Designing a minibinder against a DUF1330 protein

A lysine stood out on a helical face of our target, the DUF1330 domain-containing protein from Citrobacter sp. C1. It offered a long hydrocarbon stem as well as a charged tip, and two helices of our 78-residue starting binder met around it.

Here is the target: MFKKNLLVVLTACTLIFTSAAPAHSVEVTSHAYVIANYDIKDPTIYQKYKDVAGPLVQKYNGKVTVFNESVKAKEGRPHSLFAIAEFPSIEYAERFYNSPEYTAVKKLRVASTDGWVIITKGN

And here is the starting binder: NKNEEVLDALIEVLKALLKELEGEEDGGIYKSLKKLEKKLKDFIEENEDDDDDEKVDEFAQEIASDLKKTAVKYYYKQ

Predicted structure:
Amino acid sequence: MFKKNLLVVLTACTLIFTSAAPAHSVEVTSHAYVIANYDIKDPTIYQKYKDVAGPLVQKYNGKVTVFNESVKAKEGRPHSLFAIAEFPSIEYAERFYNSPEYTAVKKLRVASTDGWVIITKGN
Amino acid sequence: NKNEEVLDALIEVLKALLKELEGEEDGGIYKSLKKLEKKLKDFIEENEDDDDDEKVDEFAQEIASDLKKTAVKYYYKQ
């Protein structure tokens, strides 16, 4: 057991000295967004989805930046609820959406709402 | 049955989180989620012949709320 700890220390030191990130990536990654627009058909099931999915966004380094259950339509015919979860990159958003735990709780959203969800890069 | 679908989805969430935490079984979040899993399984066994939809709905909401509290607690420590 203690031999494994020594190996970990040596591995960490090697990675620190030999794996200098190339110029520590000057490439700026765009944030990404999971955007939802739907109507709630079953508020009781939806509340369970909301309670479980909210922390999962945070688990994957996301933040809910917009959540409004009754948007003001200016043009077209949007559904009433509009939500945006912002993630540090498209990879984070995809890992959240495709995670086993979100895949499970997503069933509650699908069962309780009508509408759509997308993922998109920002600028 | 919607109530059965809800309980099934919640147990799937718990299983997915616990599987991710294999190797961290000493951690507080693993132990908390394991307790929630047992609570859910015990409820299903104790109520498999019970068709009280309100009872099942209230229990499912309790589990969802407890999952929320457990996950929030974990993230605030990180």

Every structure, and every verdict on whether binding rose, fell or held, was computed rather than measured.

That lysine was the target's Lys48. The binder's first helix ran past it along the target's Ile45, Leu108, Val105 and Ala104, while its third helix crossed from Lys48 over the target's Val52 and Pro55 to Lys59. Each round made substitutions in the best design so far and was judged against it.

In round one, introducing tryptophan in place of Glu12 and asparagine in place of Leu67 sharply decreased the binder's predicted affinity. Glu12 had formed a salt bridge with the target's Lys107, and Leu67 had rested on the target's Val52. The variant could not be placed reliably, so losing either the charge pair or the nonpolar contact might have been responsible.

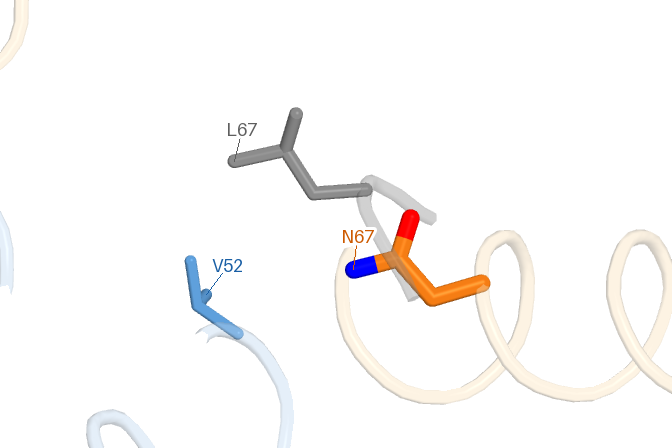
Asparagine in place of Leu67, overlaid on the earlier pose near target Val52, with the old side chain gray, the new one orange and the target blue. Only one of the repeated predictions is pictured each time, with dashes for its possible hydrogen bonds; the text counts only contacts that most of the models share.

Honestly, round two's mutant, with proline in place of Ala16 and arginine in place of Glu20, looked like a big step backward in predicted binding. No trustworthy pose emerged. Proline may have disrupted the first helix where Ala16 had met the target's Pro100 and Glu101, and arginine reversed a charge that had paired with the target's Lys59.

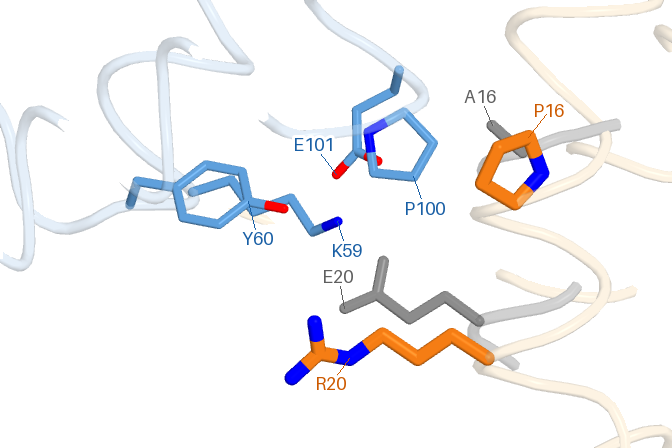
Proline in place of Ala16 and arginine in place of Glu20, overlaid on the earlier pose near target Lys59, Pro100 and Glu101.

When round three put phenylalanine in place of Glu12, histidine in place of Lys68 and aspartate in place of Tyr75, modelled binding declined steeply. The old residues had supplied salt bridges to the target's Lys107 and Asp51, and a ring against its Lys59. With three changes and no dependable pose, the cause stayed open.

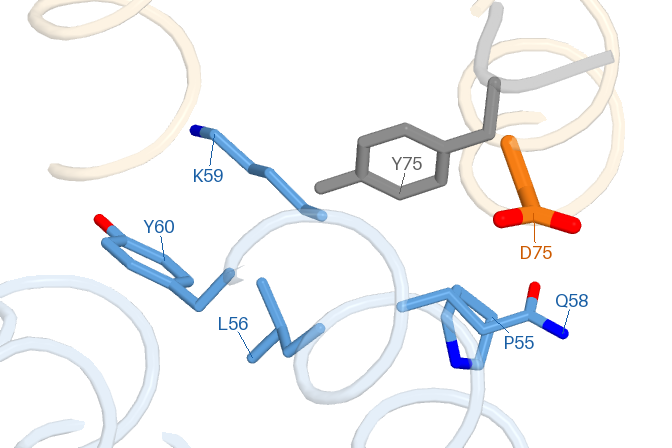
Aspartate in place of Tyr75, near target Pro55, Gln58 and Lys59.

Now, when it came to isoleucine in place of Val6, in round four, predicted binding got much worse. Both side chains nestled among the target's Ile45, Lys48 and Leu108, so the contacts did not explain it. Perhaps this spot on the first helix had no room for an extra carbon.

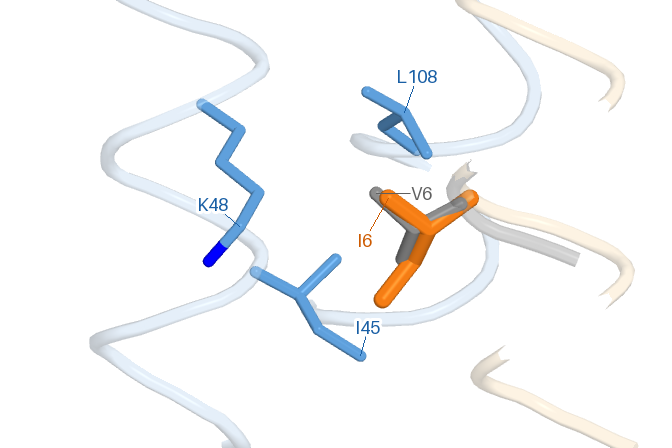
Isoleucine in place of Val6, among target Ile45, Lys48 and Leu108.

Introducing tryptophan in place of Val13, in round five, greatly decreased the computed affinity. Valine had fitted against the target's Val52, Ala104 and Val105. The variant had no convincing pose, plausibly because this nonpolar patch could not accommodate a double ring.

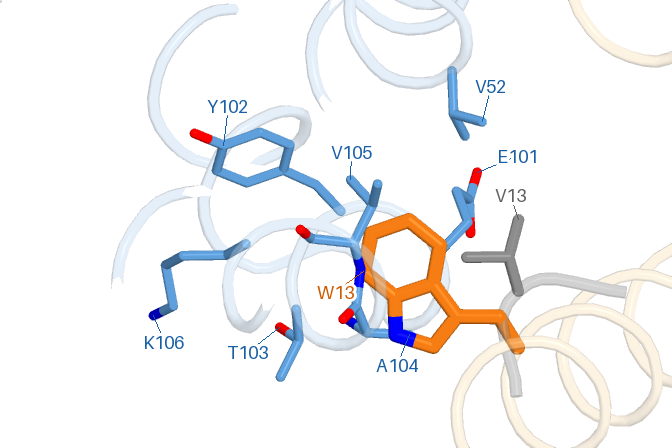
Tryptophan in place of Val13, overlaid on the earlier pose near target Val52, Ala104 and Val105.

Round six's mutant, with aspartate in place of Gln61 on the third helix, honestly looked like an improvement in predicted binding, and it was carried forward. Glutamine had leaned on the target's Lys48 and hydrogen-bonded to its Asp51, whereas aspartate only grazed Lys48. A negative charge near that lysine might have helped, but the thinner contacts offered no clear explanation.

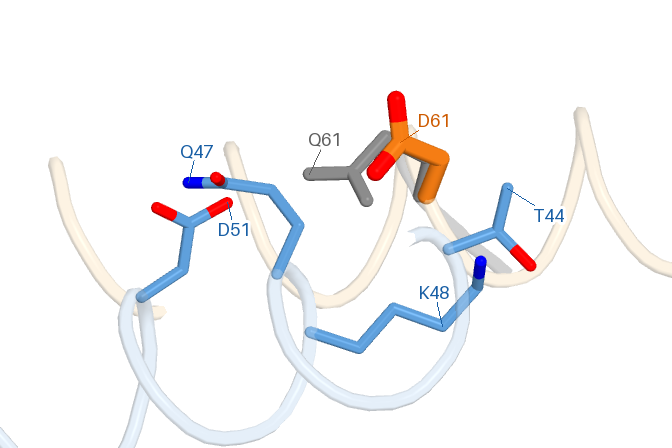
Aspartate in place of Gln61, near target Lys48 and Asp51.

When round seven introduced phenylalanine in place of Tyr75, modelled binding held steady, and the substitution was not kept. The ring still lay on the target's Lys59 and also reached its Gln58, while the binder's Tyr74 gained contact with Lys59. The hydroxyl seemed dispensable.

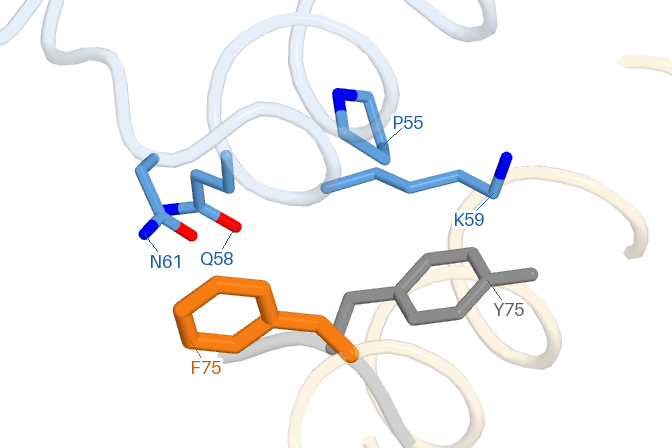
Phenylalanine in place of Tyr75, near target Gln58 and Lys59.

As for round eight, with lysine in place of Ser65, phenylalanine in place of Tyr75 and valine in place of Tyr76, predicted binding got better, and all three were kept. Lys65, like the serine, only brushed the target's Asp51, and Phe75 stayed on the target's Lys59. In the loop beyond the helix, Tyr76 had covered the target's Pro55 and Gln58, but valine scarcely reached Gln58. Far away, the binder's Lys2 picked up a salt bridge to the target's Asp42. No single substitution could take the credit, although phenylalanine alone had been neutral.

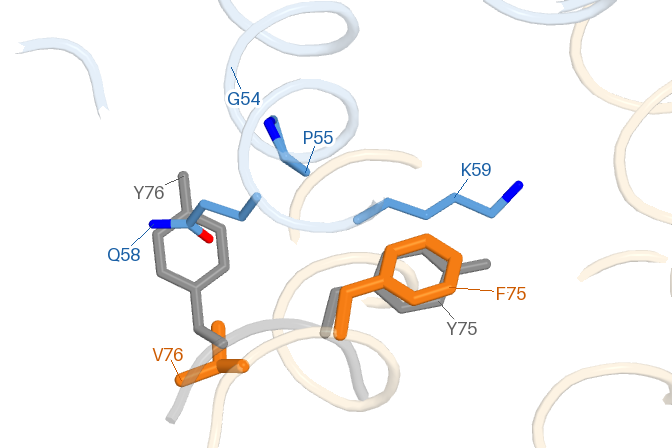
Phenylalanine in place of Tyr75 and valine in place of Tyr76, near target Pro55, Gln58 and Lys59.

In round nine, introducing asparagine in place of Leu10, serine in place of Ala16 and leucine in place of Lys65 sharply lowered the expected affinity. Leu10 had skimmed the target's Val52 and Leu108, Ala16 had sat against its Pro100 and Glu101, and Lys65 had been peripheral. The new pose was uncertain, but added polarity on the first helix may have weakened its packing.

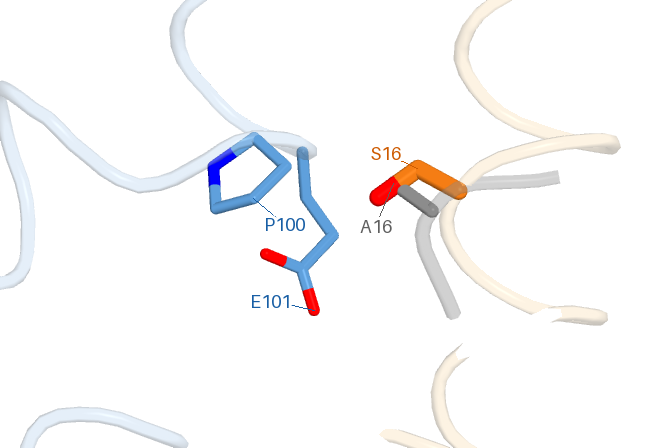
Serine in place of Ala16, beside target Pro100 and Glu101.

Frankly, round ten's mutant, with glutamine in place of Ala60, looked like a major setback in predicted binding. Both residues pressed on the target's Lys48 from the third helix, so no lost contact accounted for it. A methyl group probably suited the lysine's stem better than a long polar side chain.

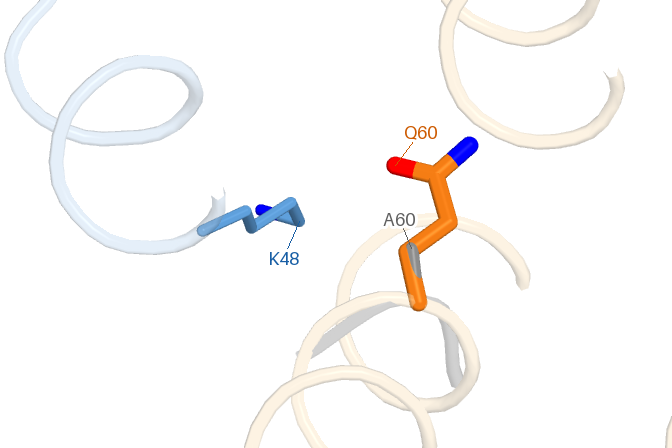
Glutamine in place of Ala60, beside target Lys48.

When round eleven brought tyrosine in place of Asn3 and glycine in place of Ala60, computed binding fell a long way, and no reliable pose remained. Asn3 had made no consistent target contact. Glycine removed the methyl group lying on the target's Lys48 and tends to loosen helices, which made it the likelier, though unproven, cause.

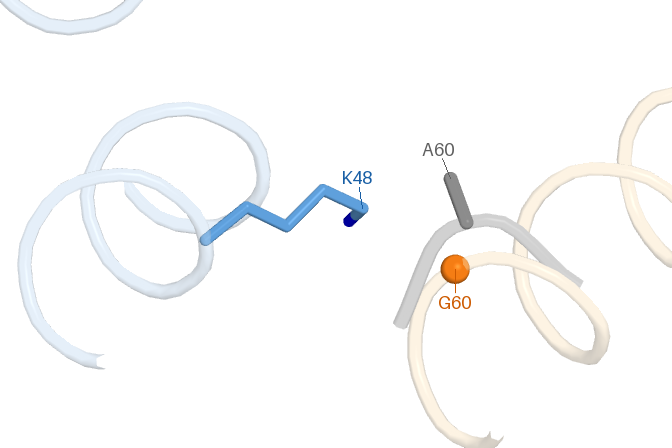
Glycine in place of Ala60, overlaid on the earlier pose beside target Lys48.

Now, with alanine in place of Val6 and serine in place of Ala9, in round twelve, predicted binding stayed about where it was, and neither was kept. Ala6 retained only a glancing contact with the target's Leu108, on which Ser9 still rested. The binder shifted, bringing its Leu10 onto Leu108 and taking its Val13 off the target's Val52. That rearrangement may have compensated for the smaller side chain.

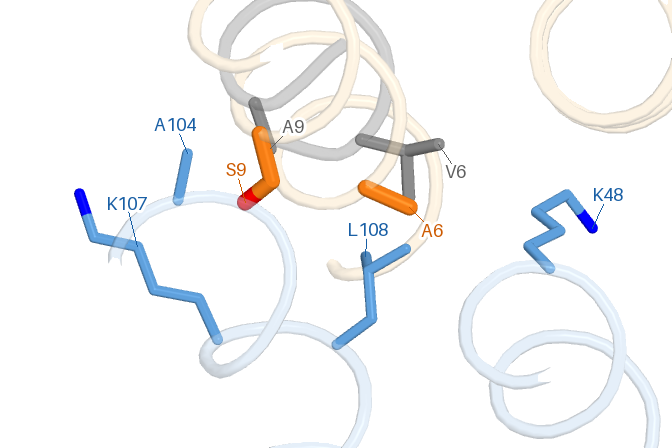
Alanine in place of Val6 and serine in place of Ala9, near target Lys48 and Leu108, with the old binder overlaid on the new pose.

In round thirteen, introducing alanine in place of Ile29 and isoleucine in place of Ala71 increased the predicted affinity, and both were carried forward. Position 29, on the second helix, had no lasting target contact before or after. Ala71 had met the target's Pro55, and isoleucine reached its Leu56 too. That wider nonpolar contact was a plausible source of the gain, though never tested alone, and the gain came despite the binder's Lys68 losing its salt bridge to the target's Asp51.

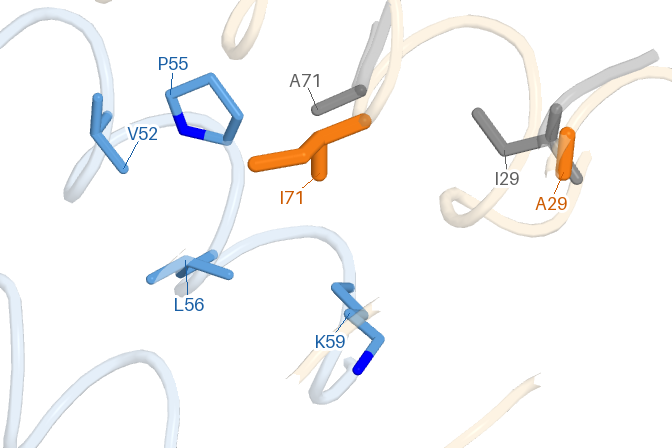
Isoleucine in place of Ala71 and alanine in place of Ile29, with target Val52, Pro55, Leu56 and Lys59.

Honestly, round fourteen's mutant, with methionine in place of Ala64 and tryptophan in place of both Ile71 and Phe75, looked like a large step backward in modelled binding. Met64 extended beyond the target's Lys48 to its Asp51 and Val52. Trp71 traded the target's Leu56 for Lys59, and Trp75 lost steady contact altogether. The binder's Asp61 gained a salt bridge to Lys48, but its Val13 and Leu67 came off the target's Ala104 and Val52, respectively. The added bulk may have pried the surfaces apart.

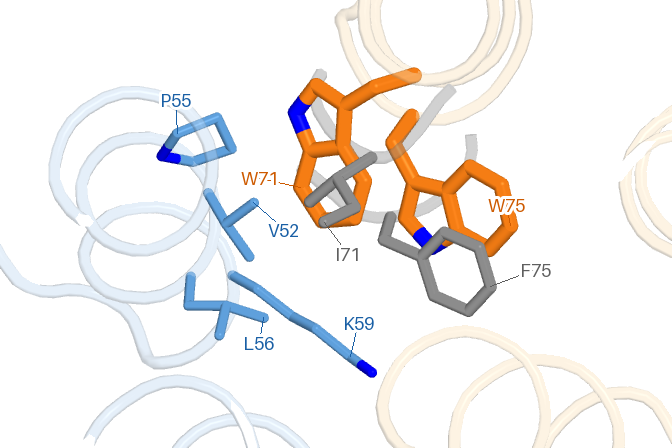
Tryptophan in place of both Ile71 and Phe75, near target Pro55, Leu56 and Lys59.

When round fifteen put glutamine back in place of Asp61, predicted binding held steady, so aspartate stayed. By then aspartate sat near the like charge of the target's Asp51. Glutamine restored the hydrogen bond to that residue and the contact with the target's Lys48, with no evident benefit. Aspartate's earlier advantage apparently depended on the surrounding design.

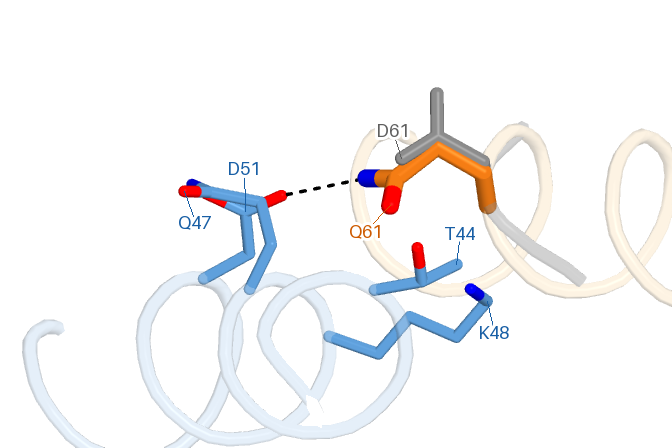
Glutamine in place of Asp61, near target Lys48 and Asp51.

When it came to round sixteen, with isoleucine in place of Leu18, arginine in place of Lys68 and leucine in place of Ile71, computed binding stayed about the same, and none was kept. Position 18 still had no stable target contact. Arg68 preserved the contacts with the target's Asp51 and Pro55, and Leu71 those with its Pro55 and Leu56, although the binder's Val13 slipped off the target's Val52. Similar side chains seemed to do similar jobs here.

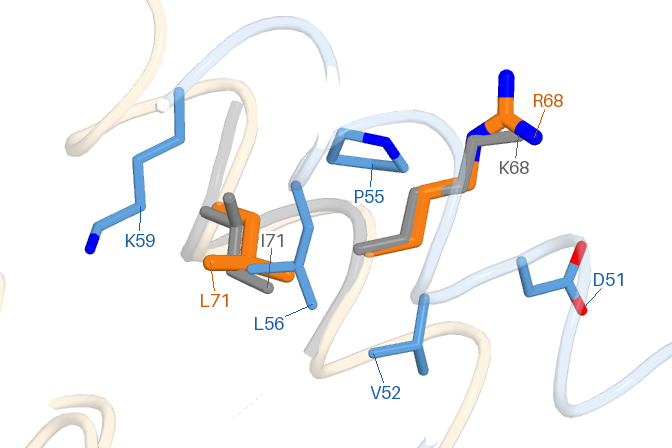
Leucine in place of Ile71 and arginine in place of Lys68, near target Asp51, Pro55 and Leu56.

The best design overall came from round thirteen and was predicted to bind far better than the start. It carried Ala29, Asp61, Lys65, Ile71, Phe75 and Val76.

Here is its sequence: NKNEEVLDALIEVLKALLKELEGEEDGGAYKSLKKLEKKLKDFIEENEDDDDDEKVDEFADEIAKDLKKTIVKYFVKQ

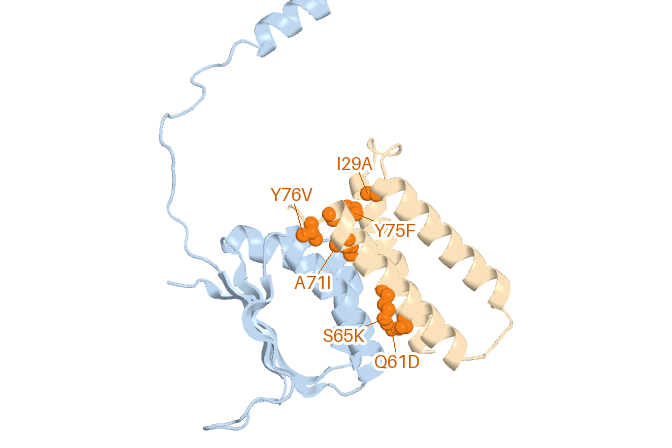
The whole final complex, with the target pale blue, the binder pale orange and the side chains that differ from the start as orange spheres.

So what did this target want? On the binder's first helix, the predictions favored compact nonpolar residues: Val6 by the target's Ile45 and Leu108, Val13 by its Val52, Ala104 and Val105, and Ala16 by its Pro100. On the third helix, they favored Ala60 and Ala64 against the target's Lys48, Leu67 on its Val52, isoleucine or leucine at 71 across its Pro55 and Leu56, and phenylalanine or tyrosine at 75 on its Lys59. Around these, the binder's acidic Glu12, Glu20 and Asp57 paired with target lysines, though none was tested alone. Position 61 accepted aspartate or glutamine, and position 68 lysine or arginine.

The predictions argued most directly against extra bulk at binder positions 6, 13 and 60. Less certainly, since those substitutions came in groups, they argued against proline or glycine in the contacting helices, polar replacements for the leucines at 10 and 67, and oversized side chains along the third helix.